Substitutions in a minibinder against the Rho-GAP domain of Rho GTPase-activating protein 35

The target is the Rho-GAP domain of mouse Rho GTPase-activating protein 35, which stimulates GTP hydrolysis by Rho proteins.

Target sequence: VPLTTVVTPEKPIPIFIERCIEYIEATGLSTEGIYRVSGNKSEMESLQRQFDQDHNLDLAEKDFTVNTVAGAMKSFFSELPDPLVPYSMQIDLVEAHKINDREQKLHALKEVLKKFPKENHEVFKYVISHLNKVSHNNKVNLMTSENLSICFWPTLMRPDFSSMDALTATRSYQTIIELFIQQCPFFF

Starting minibinder, 65 residues in three helices: SSEDLRERLRELVEELIELLRKRGDNENADWLIRMFDKIRDFDPSDIEAFIRILEGHLAVLRRSQ

A model of the two together, with the target as the first chain:
Amino acid sequence: VPLTTVVTPEKPIPIFIERCIEYIEATGLSTEGIYRVSGNKSEMESLQRQFDQDHNLDLAEKDFTVNTVAGAMKSFFSELPDPLVPYSMQIDLVEAHKINDREQKLHALKEVLKKFPKENHEVFKYVISHLNKVSHNNKVNLMTSENLSICFWPTLMRPDFSSMDALTATRSYQTIIELFIQQCPFFF
Amino acid sequence: SSEDLRERLRELVEELIELLRKRGDNENADWLIRMFDKIRDFDPSDIEAFIRILEGHLAVLRRSQ
């Protein structure tokens, strides 16, 4: 379903995403390899079905592992009809990333964020802020901002294969997500 | 299976690297080597997504020979 069908101005984060992130931040920040290590596919499907039946589902009570919750959350974004980072914004982000001067690059990227549709911006901010928190536990969980960007950029962005420059643009996607995670306080 | 996905990924990366180096695009070839080294132990769904992305790029490169 489109993102706009699961959010409102009063509830800007899809309730499924909010519950997954709250659970992970409460119990999972020390989990080695979080977001990189596989959750059980059958458990992820069961989690999705149970949540659809009861939006008050207690994830800890149902014995879902942290990796299962993380995997289900990533699946939510992968299954959106359009990427969380809209295609037009991906183009603008790549252009901003080409700027050589670090300070100018960071400010240009921040200006692109202001152009995101409001719904996309709120969810992106929430996810990136979460990933920043995960990266601060990297001594235990082994997930640096680089590692998180590698496993999360395909979840948040989708390449457009319309030109010869597509691979170079795709290379930039991972680095752009890494910067947002690493420099989250500057951007948000 | 997970082993089949990893083998497919390796085959794709090797073919892309060969094509990129023939075109003088060593930056993207080097990037693919580093990405493969990091992603090979990832969740099968992430590997599968990366495979689809690489297949798209391979098709573009083949059309523009």

The target's site combines loop residues Arg36, Ser38 and Phe161 with a helical surface bearing nonpolar Ile150, Trp153 and Leu167 and charged Lys74, Glu146 and Arg171. The structures and binding effects here, however plausible, are computed and not measured.

Each step is compared with the parent, the best design so far. Target residues are labelled as such; all others belong to the binder.

1. With methionine in place of Arg23, glutamine in place of Glu27 and aspartate in place of Gly56, predicted affinity holds steady. Position 27, in helix 2, loses its salt bridge to target Arg171 but still hydrogen-bonds to it. The other two positions are marginal to the interface before and after. The parent stays.

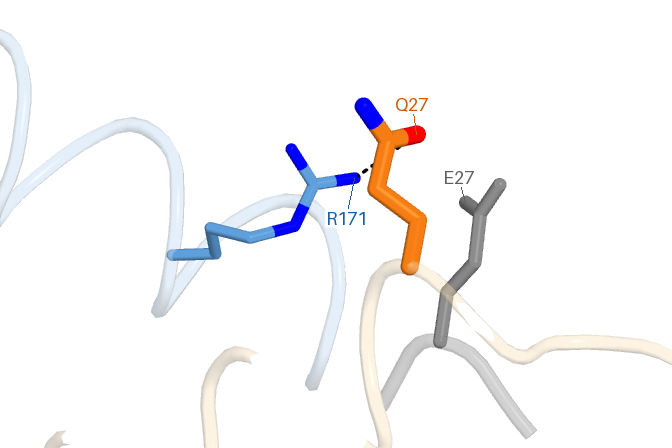
Glutamine in place of Glu27 beside target Arg171, with the old side chain gray, the new one orange and the target blue. In every panel, a dashed line is a polar contact in that particular model; some don't hold up in repeat predictions, and the text doesn't count them.

2. On this prediction, glycine in place of Lys38, glutamine in place of His57 and proline in place of Ser64 would make binding weaker. Helix 2 loses the Lys38 salt bridge to target Glu146. In helix 3, position 57 lets go of target Phe161 and Thr170, and position 64 leaves target Met164. Any of these losses could contribute, and the set is dropped.

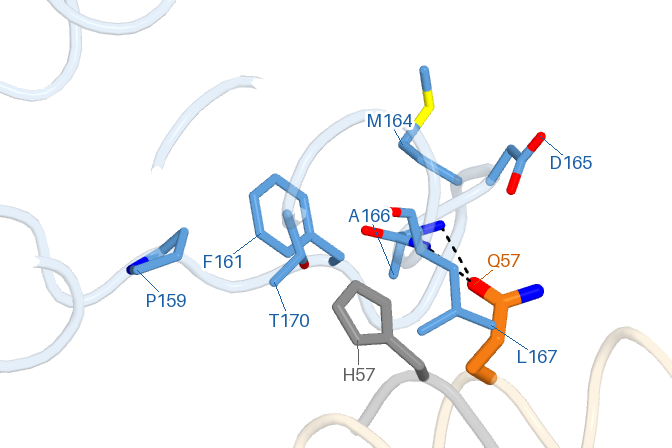
Glutamine in place of His57, with target Phe161, Ala166, Leu167 and Thr170.

3. Arginine in place of Trp31. Predicted outcome: a large loss of affinity. The parent's indole, on helix 2, lies against target Arg171, whereas the variant cannot be placed reliably. A likely reason is that a positive charge replaces an aromatic surface well suited to a neighbouring arginine. Trp31 stays.

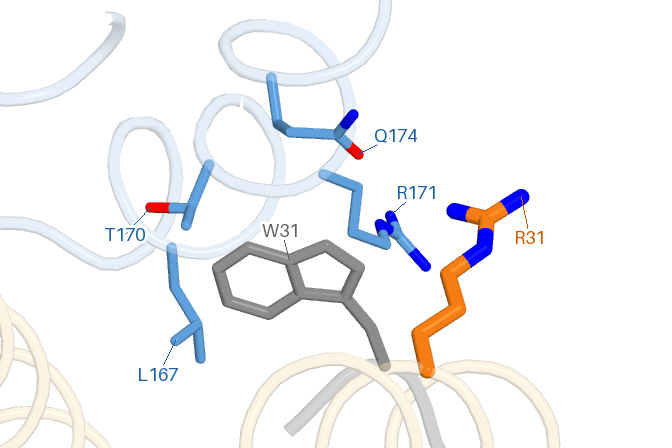
Arginine in place of Trp31, with target Leu167, Thr170, Arg171 and Gln174.

4. Methionine in place of Arg23, now alone, appears inconsequential for predicted binding. This helix 1 position goes from grazing target Met164 to resting against it, but the added nonpolar contact brings no clear benefit and is not kept.

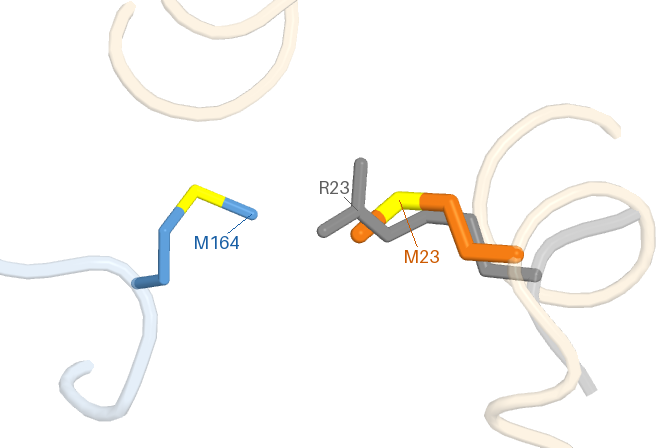
Methionine in place of Arg23, beside target Met164.

5. For the variant with leucine in place of Gly56, computed affinity is about level. Leucine reaches from helix 3 onto target Phe161, while His57 and Val60 lose contact with that ring. One contact may simply replace the others. The parent stands.

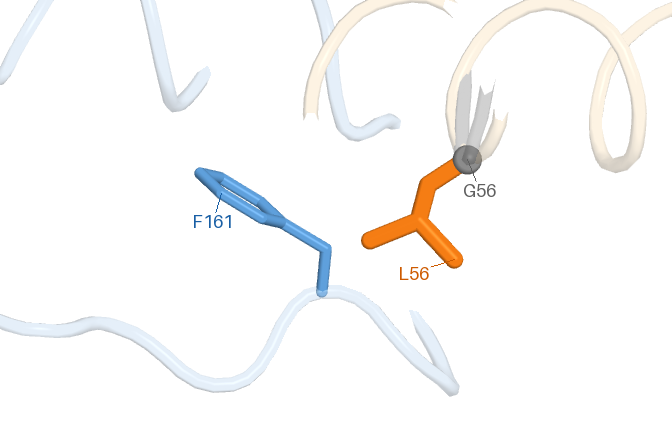
Leucine in place of Gly56 near target Phe161, with the old binder laid onto the new pose.

6. As modelled, lysine in place of Arg23, aspartate in place of Glu27, asparagine in place of Pro44 and tyrosine in place of Arg52 would leave binding much the same. Asp27 keeps a backbone hydrogen bond to target Arg171 without the salt bridge, and Tyr52 settles on target Phe161. Lys23 and Asn44 make little or no contact. Like step 1, this suggests the bridge is dispensable here. Nothing carries forward.

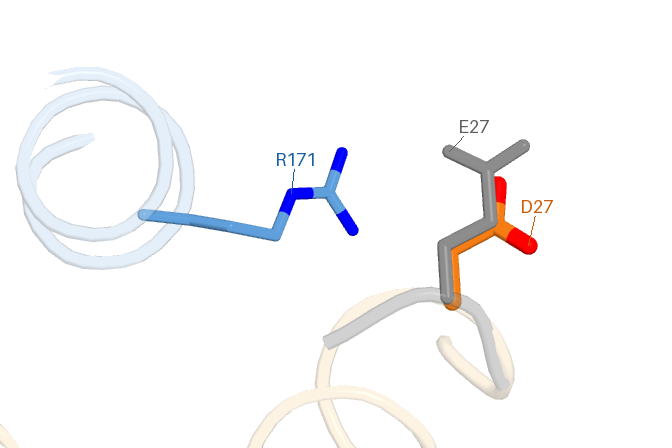
Aspartate in place of Glu27, beside target Arg171.

7. Glutamine in place of Lys38, phenylalanine in place of Ile53 and threonine in place of Gly56. Predicted outcome: loss of affinity. Gln38 hydrogen-bonds to target Asn147 but cannot form the salt bridge to target Glu146. Position 53 moves from target Trp153 and Pro159 to target Phe161, Leu167 and Thr170, while Thr56 finds no lasting partner. The pose shifts, and Asp43 loses its backbone pairing with target Arg36. No single cause is isolated, and the parent stays.

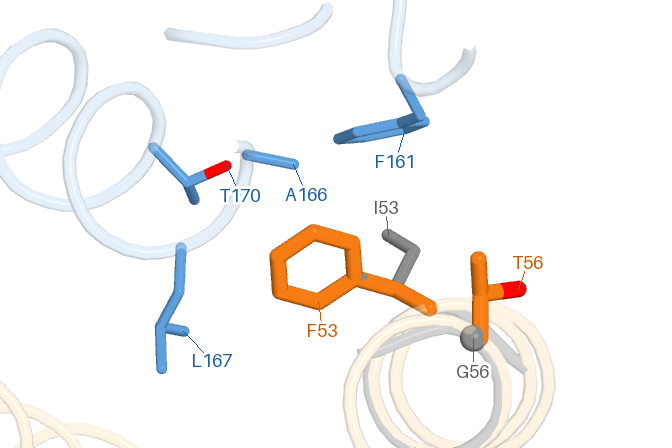
Phenylalanine in place of Ile53 and threonine in place of Gly56 near target Phe161, Leu167 and Thr170, with the old binder laid onto the new pose.

8. Phenylalanine in place of both Leu20 and His57, with methionine in place of Asn28, appears neutral for predicted binding. Position 20 still meets target Leu167. Met28 touches target Thr168 and Arg171, and Phe57 touches target Thr170, without the former hydrogen bonds. Packing may offset the lost polar contacts. The parent is unchanged.

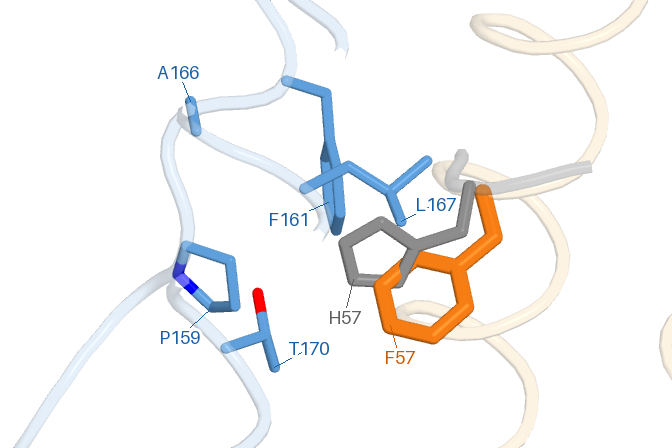
Phenylalanine in place of His57, with target Phe161, Leu167 and Thr170.

9. For the variant with proline in place of Ile53, predicted affinity improves. This helix 3 position leaves target Trp153 and Pro159 for target Phe161 and Thr170, both of which His57 releases. Trp31 gains a hydrogen bond to target Gln174, and Arg34 a salt bridge to target Glu146. Proline usually strains a helix, but its compact ring may let the binder seat better here. This variant becomes the parent.

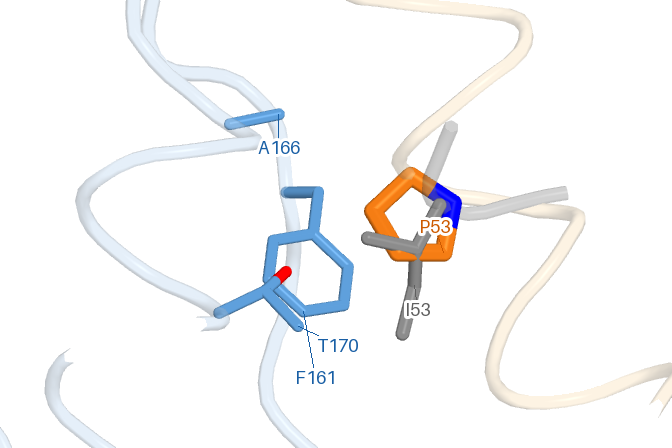
Proline in place of Ile53 near target Phe161, Ala166 and Thr170, with the old binder laid onto the new pose.

10. On this prediction, arginine in place of Asn28, lysine in place of Phe42 and methionine in place of both Leu32 and Leu54 would make binding far weaker. No dependable pose emerges. In the parent, Asn28 hydrogen-bonds to target Thr168 and Arg171, loop residue Phe42 nestles among target Arg36, Asn147, Ile150 and Cys151, and both leucines only skim target Leu167. New positive charges near the target's arginines are a plausible cause. The set is discarded.

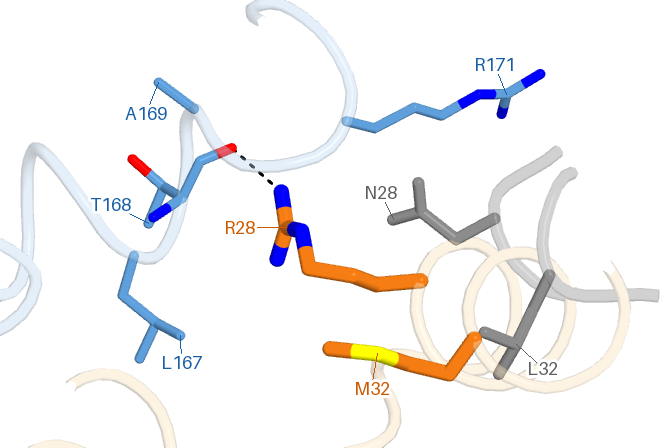
Arginine in place of Asn28 and methionine in place of Leu32, with target Leu167, Thr168 and Arg171.

11. Tyrosine in place of both Asn28 and Asp41, and phenylalanine in place of Ile39, all in helix 2. Predicted outcome: gain of affinity. Tyr28 lies against target Arg171 and hydrogen-bonds to the backbone of target Thr170 and Arg171. The Tyr41 backbone bonds to target Arg36, which Asp41 only brushes. Position 39 largely withdraws from target Ile150, while Phe50 gains contact with target Ile150, Trp153 and Thr170. The credit cannot be divided here, and all three enter the parent.

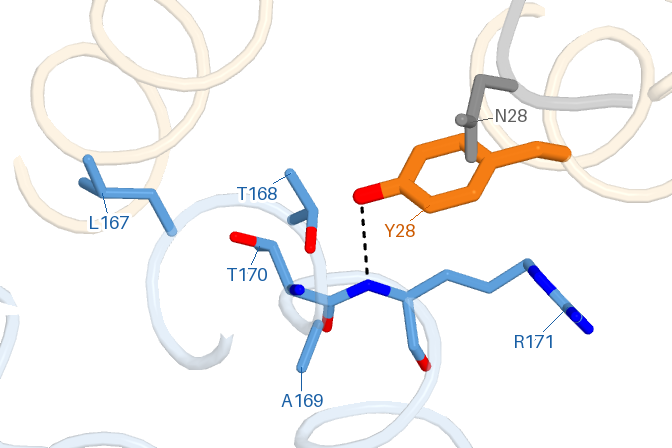
Tyrosine in place of Asn28, with target residues Leu167 through Arg171.

12. Tyrosine in place of Glu27, aspartate in place of Tyr28, phenylalanine in place of Tyr41 and serine in place of Gly56 appear strongly detrimental to predicted binding. The salt bridge to target Arg171 passes from position 27 to 28, which loses its ring and its bonds to the target backbone. Phe41 keeps the backbone bond to target Arg36, and Ser56 bonds to the backbone of target Phe161. The new contacts apparently do not compensate, and the parent stays.

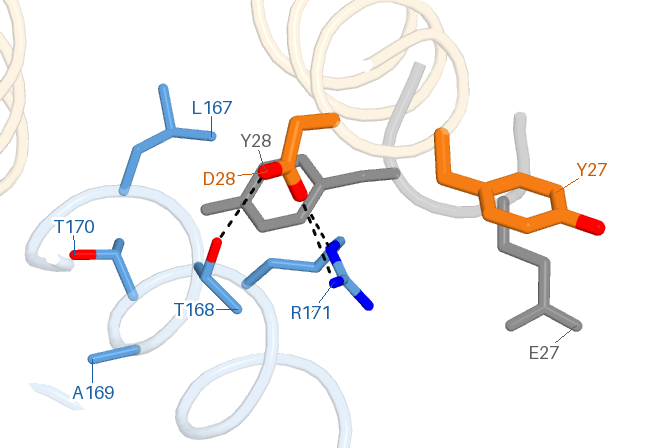
Aspartate in place of Tyr28 and tyrosine in place of Glu27, with target residues Leu167 through Arg171.

13. With leucine in place of His57, computed affinity declines sharply. Position 57 leaves target Thr168 for target Phe161 and Leu167, and the pose shifts. Tyr28 loses its bonds to the target backbone, and Trp31 its bond to target Gln174. A reasonable local nonpolar match thus seems to pull helix 2 out of position. Phenylalanine is tolerated in step 8, so the effect may depend on shape or on the parent. His57 stays.

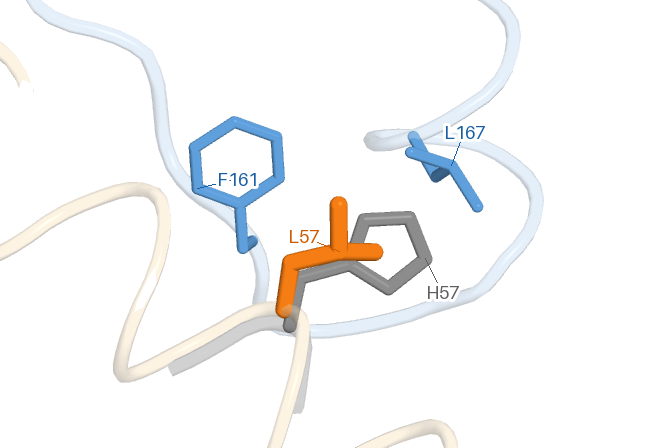
Leucine in place of His57 near target Phe161 and Leu167, with the old binder laid onto the new pose.

14. As modelled, aspartate in place of Tyr28 would on its own make binding far weaker. Asp28 forms a salt bridge with target Arg171 and a hydrogen bond with target Thr168, but His57 and Val60 lose that threonine. Tyrosine's ring and its reach to the target backbone seem worth more than a charge pair, which could also account for step 12. Tyr28 stays.

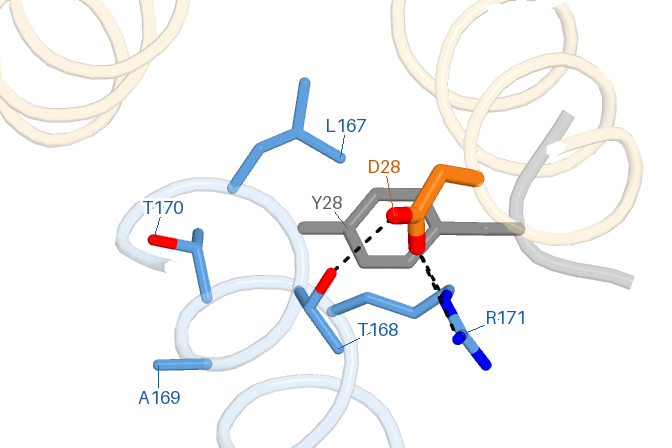
Aspartate in place of Tyr28, with target Leu167, Thr168, Thr170 and Arg171.

15. Isoleucine in place of Tyr28, arginine in place of Tyr41, histidine in place of Phe42 and glycine in place of Ala49. Predicted outcome: a large loss of affinity. In a shifted pose, Ile28 touches target Leu167 and has no hydroxyl to offer the target backbone. Positions 41 and 42 both release target Arg36, and Gly49 scarcely reaches target Pro154. With losses so widespread, none can be singled out. The parent stands.

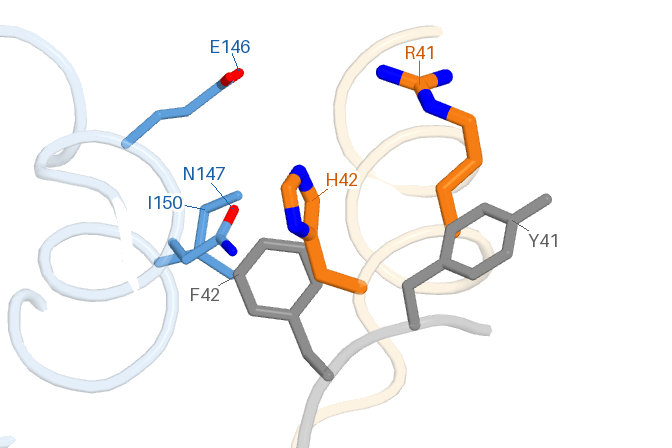
Histidine in place of Phe42 and arginine in place of Tyr41 near target Glu146, Asn147 and Ile150, with the old binder laid onto the new pose.

16. Tyrosine in place of Leu32, alanine in place of Pro44, asparagine in place of Asp46 and leucine in place of Val60 appear beneficial to predicted binding. Where Asp46 makes only glancing contact from helix 3, Asn46 hydrogen-bonds to target Lys74 and the backbone of target Tyr35 and Arg36. An amide can both donate and accept hydrogen bonds, which may suit this spot. Leu60 keeps target Met164 and trades target Thr168 for target Leu167. Positions 32 and 44 remain off the interface. No substitution is isolated, and all four carry forward.

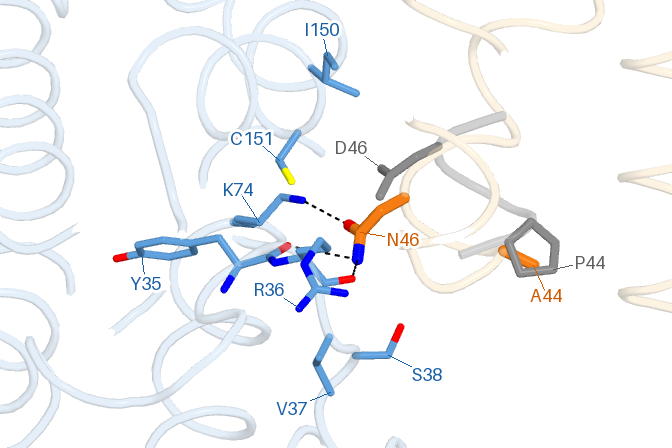
Asparagine in place of Asp46 and alanine in place of Pro44, with target Tyr35, Arg36, Ser38 and Lys74.

17. With serine in place of Asp43, aspartate in place of Ala49 and leucine in place of His57, predicted affinity falls steeply. Ser43 preserves the loop's backbone pairing with target Arg36, and Asp49 exchanges contact with target Pro154 for a salt bridge to target Lys74. Leu57 again moves to target Phe161 and Leu167 as the pose shifts, parting Trp31 from target Gln174 and breaking the Arg34 bridge to target Glu146. Step 13 makes leucine the leading suspect. The set is dropped.

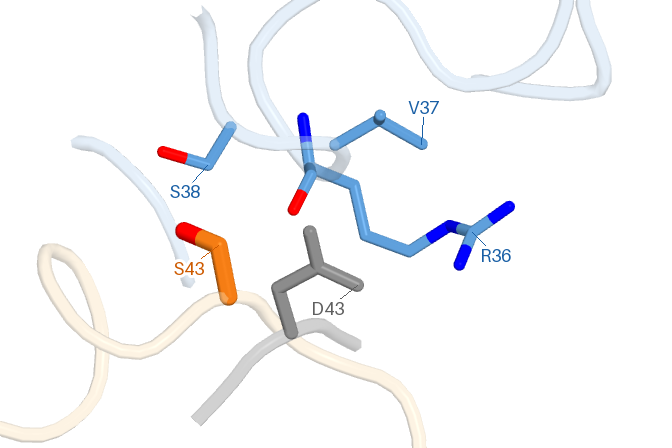
Serine in place of Asp43, with target Arg36, Val37 and Ser38.

18. On this prediction, isoleucine in place of Met35 would make binding much weaker. From helix 2, methionine spans target Glu146, Ile150 and Gln174, whereas isoleucine reaches only target Ile150. Phe50, Arg52 and His57 also lose contacts. A long, flexible chain probably fits this space better than a shorter, branched one. Met35 stays.

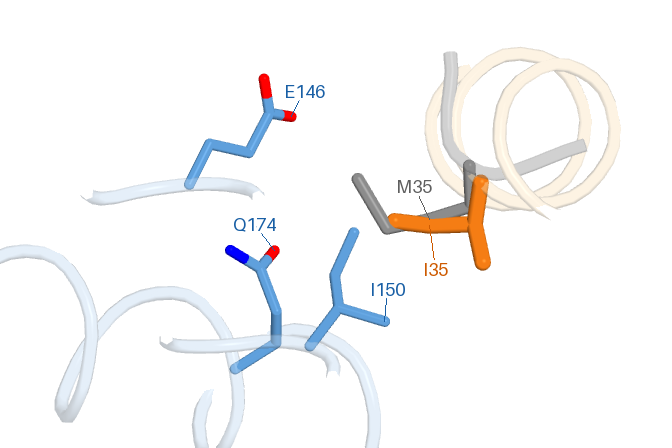
Isoleucine in place of Met35, with target Glu146, Ile150 and Gln174.

The best design comes from step 16 and combines the substitutions of steps 9, 11 and 16. Its predicted binding is far better than the start's, and its interface is modelled with confidence.

Final sequence: SSEDLRERLRELVEELIELLRKRGDNEYADWYIRMFDKFRYFDASNIEAFIRPLEGHLALLRRSQ

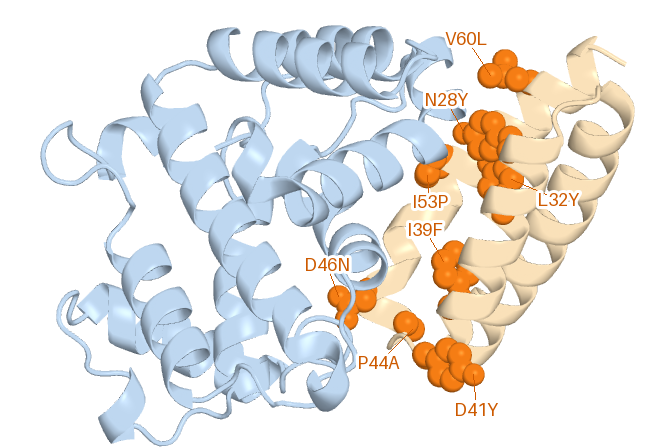
The final complex, with the target pale blue, the binder pale orange and side chains that differ from the start as orange spheres.

Against this target, the predictions favor a helix 2 with aromatic, hydrogen-bonding Tyr28 and Trp31 around target Arg171, and flexible Met35 across target Ile150. Single substitutions support each of these, as well as histidine over leucine at position 57 and compact proline over isoleucine at position 53. Less directly, they favor positive Arg34 and Lys38 beside target Glu146, aromatic Phe42 between target Arg36 and Ile150, and an amide at position 46 facing the target's loop backbone.

They disfavor positive charge near the target's arginines and trading the Tyr28 ring for a salt bridge. Extra nonpolar contact at positions 23 and 56 offers little, and a new contact is best avoided if it displaces the hydrogen bonds of helix 2.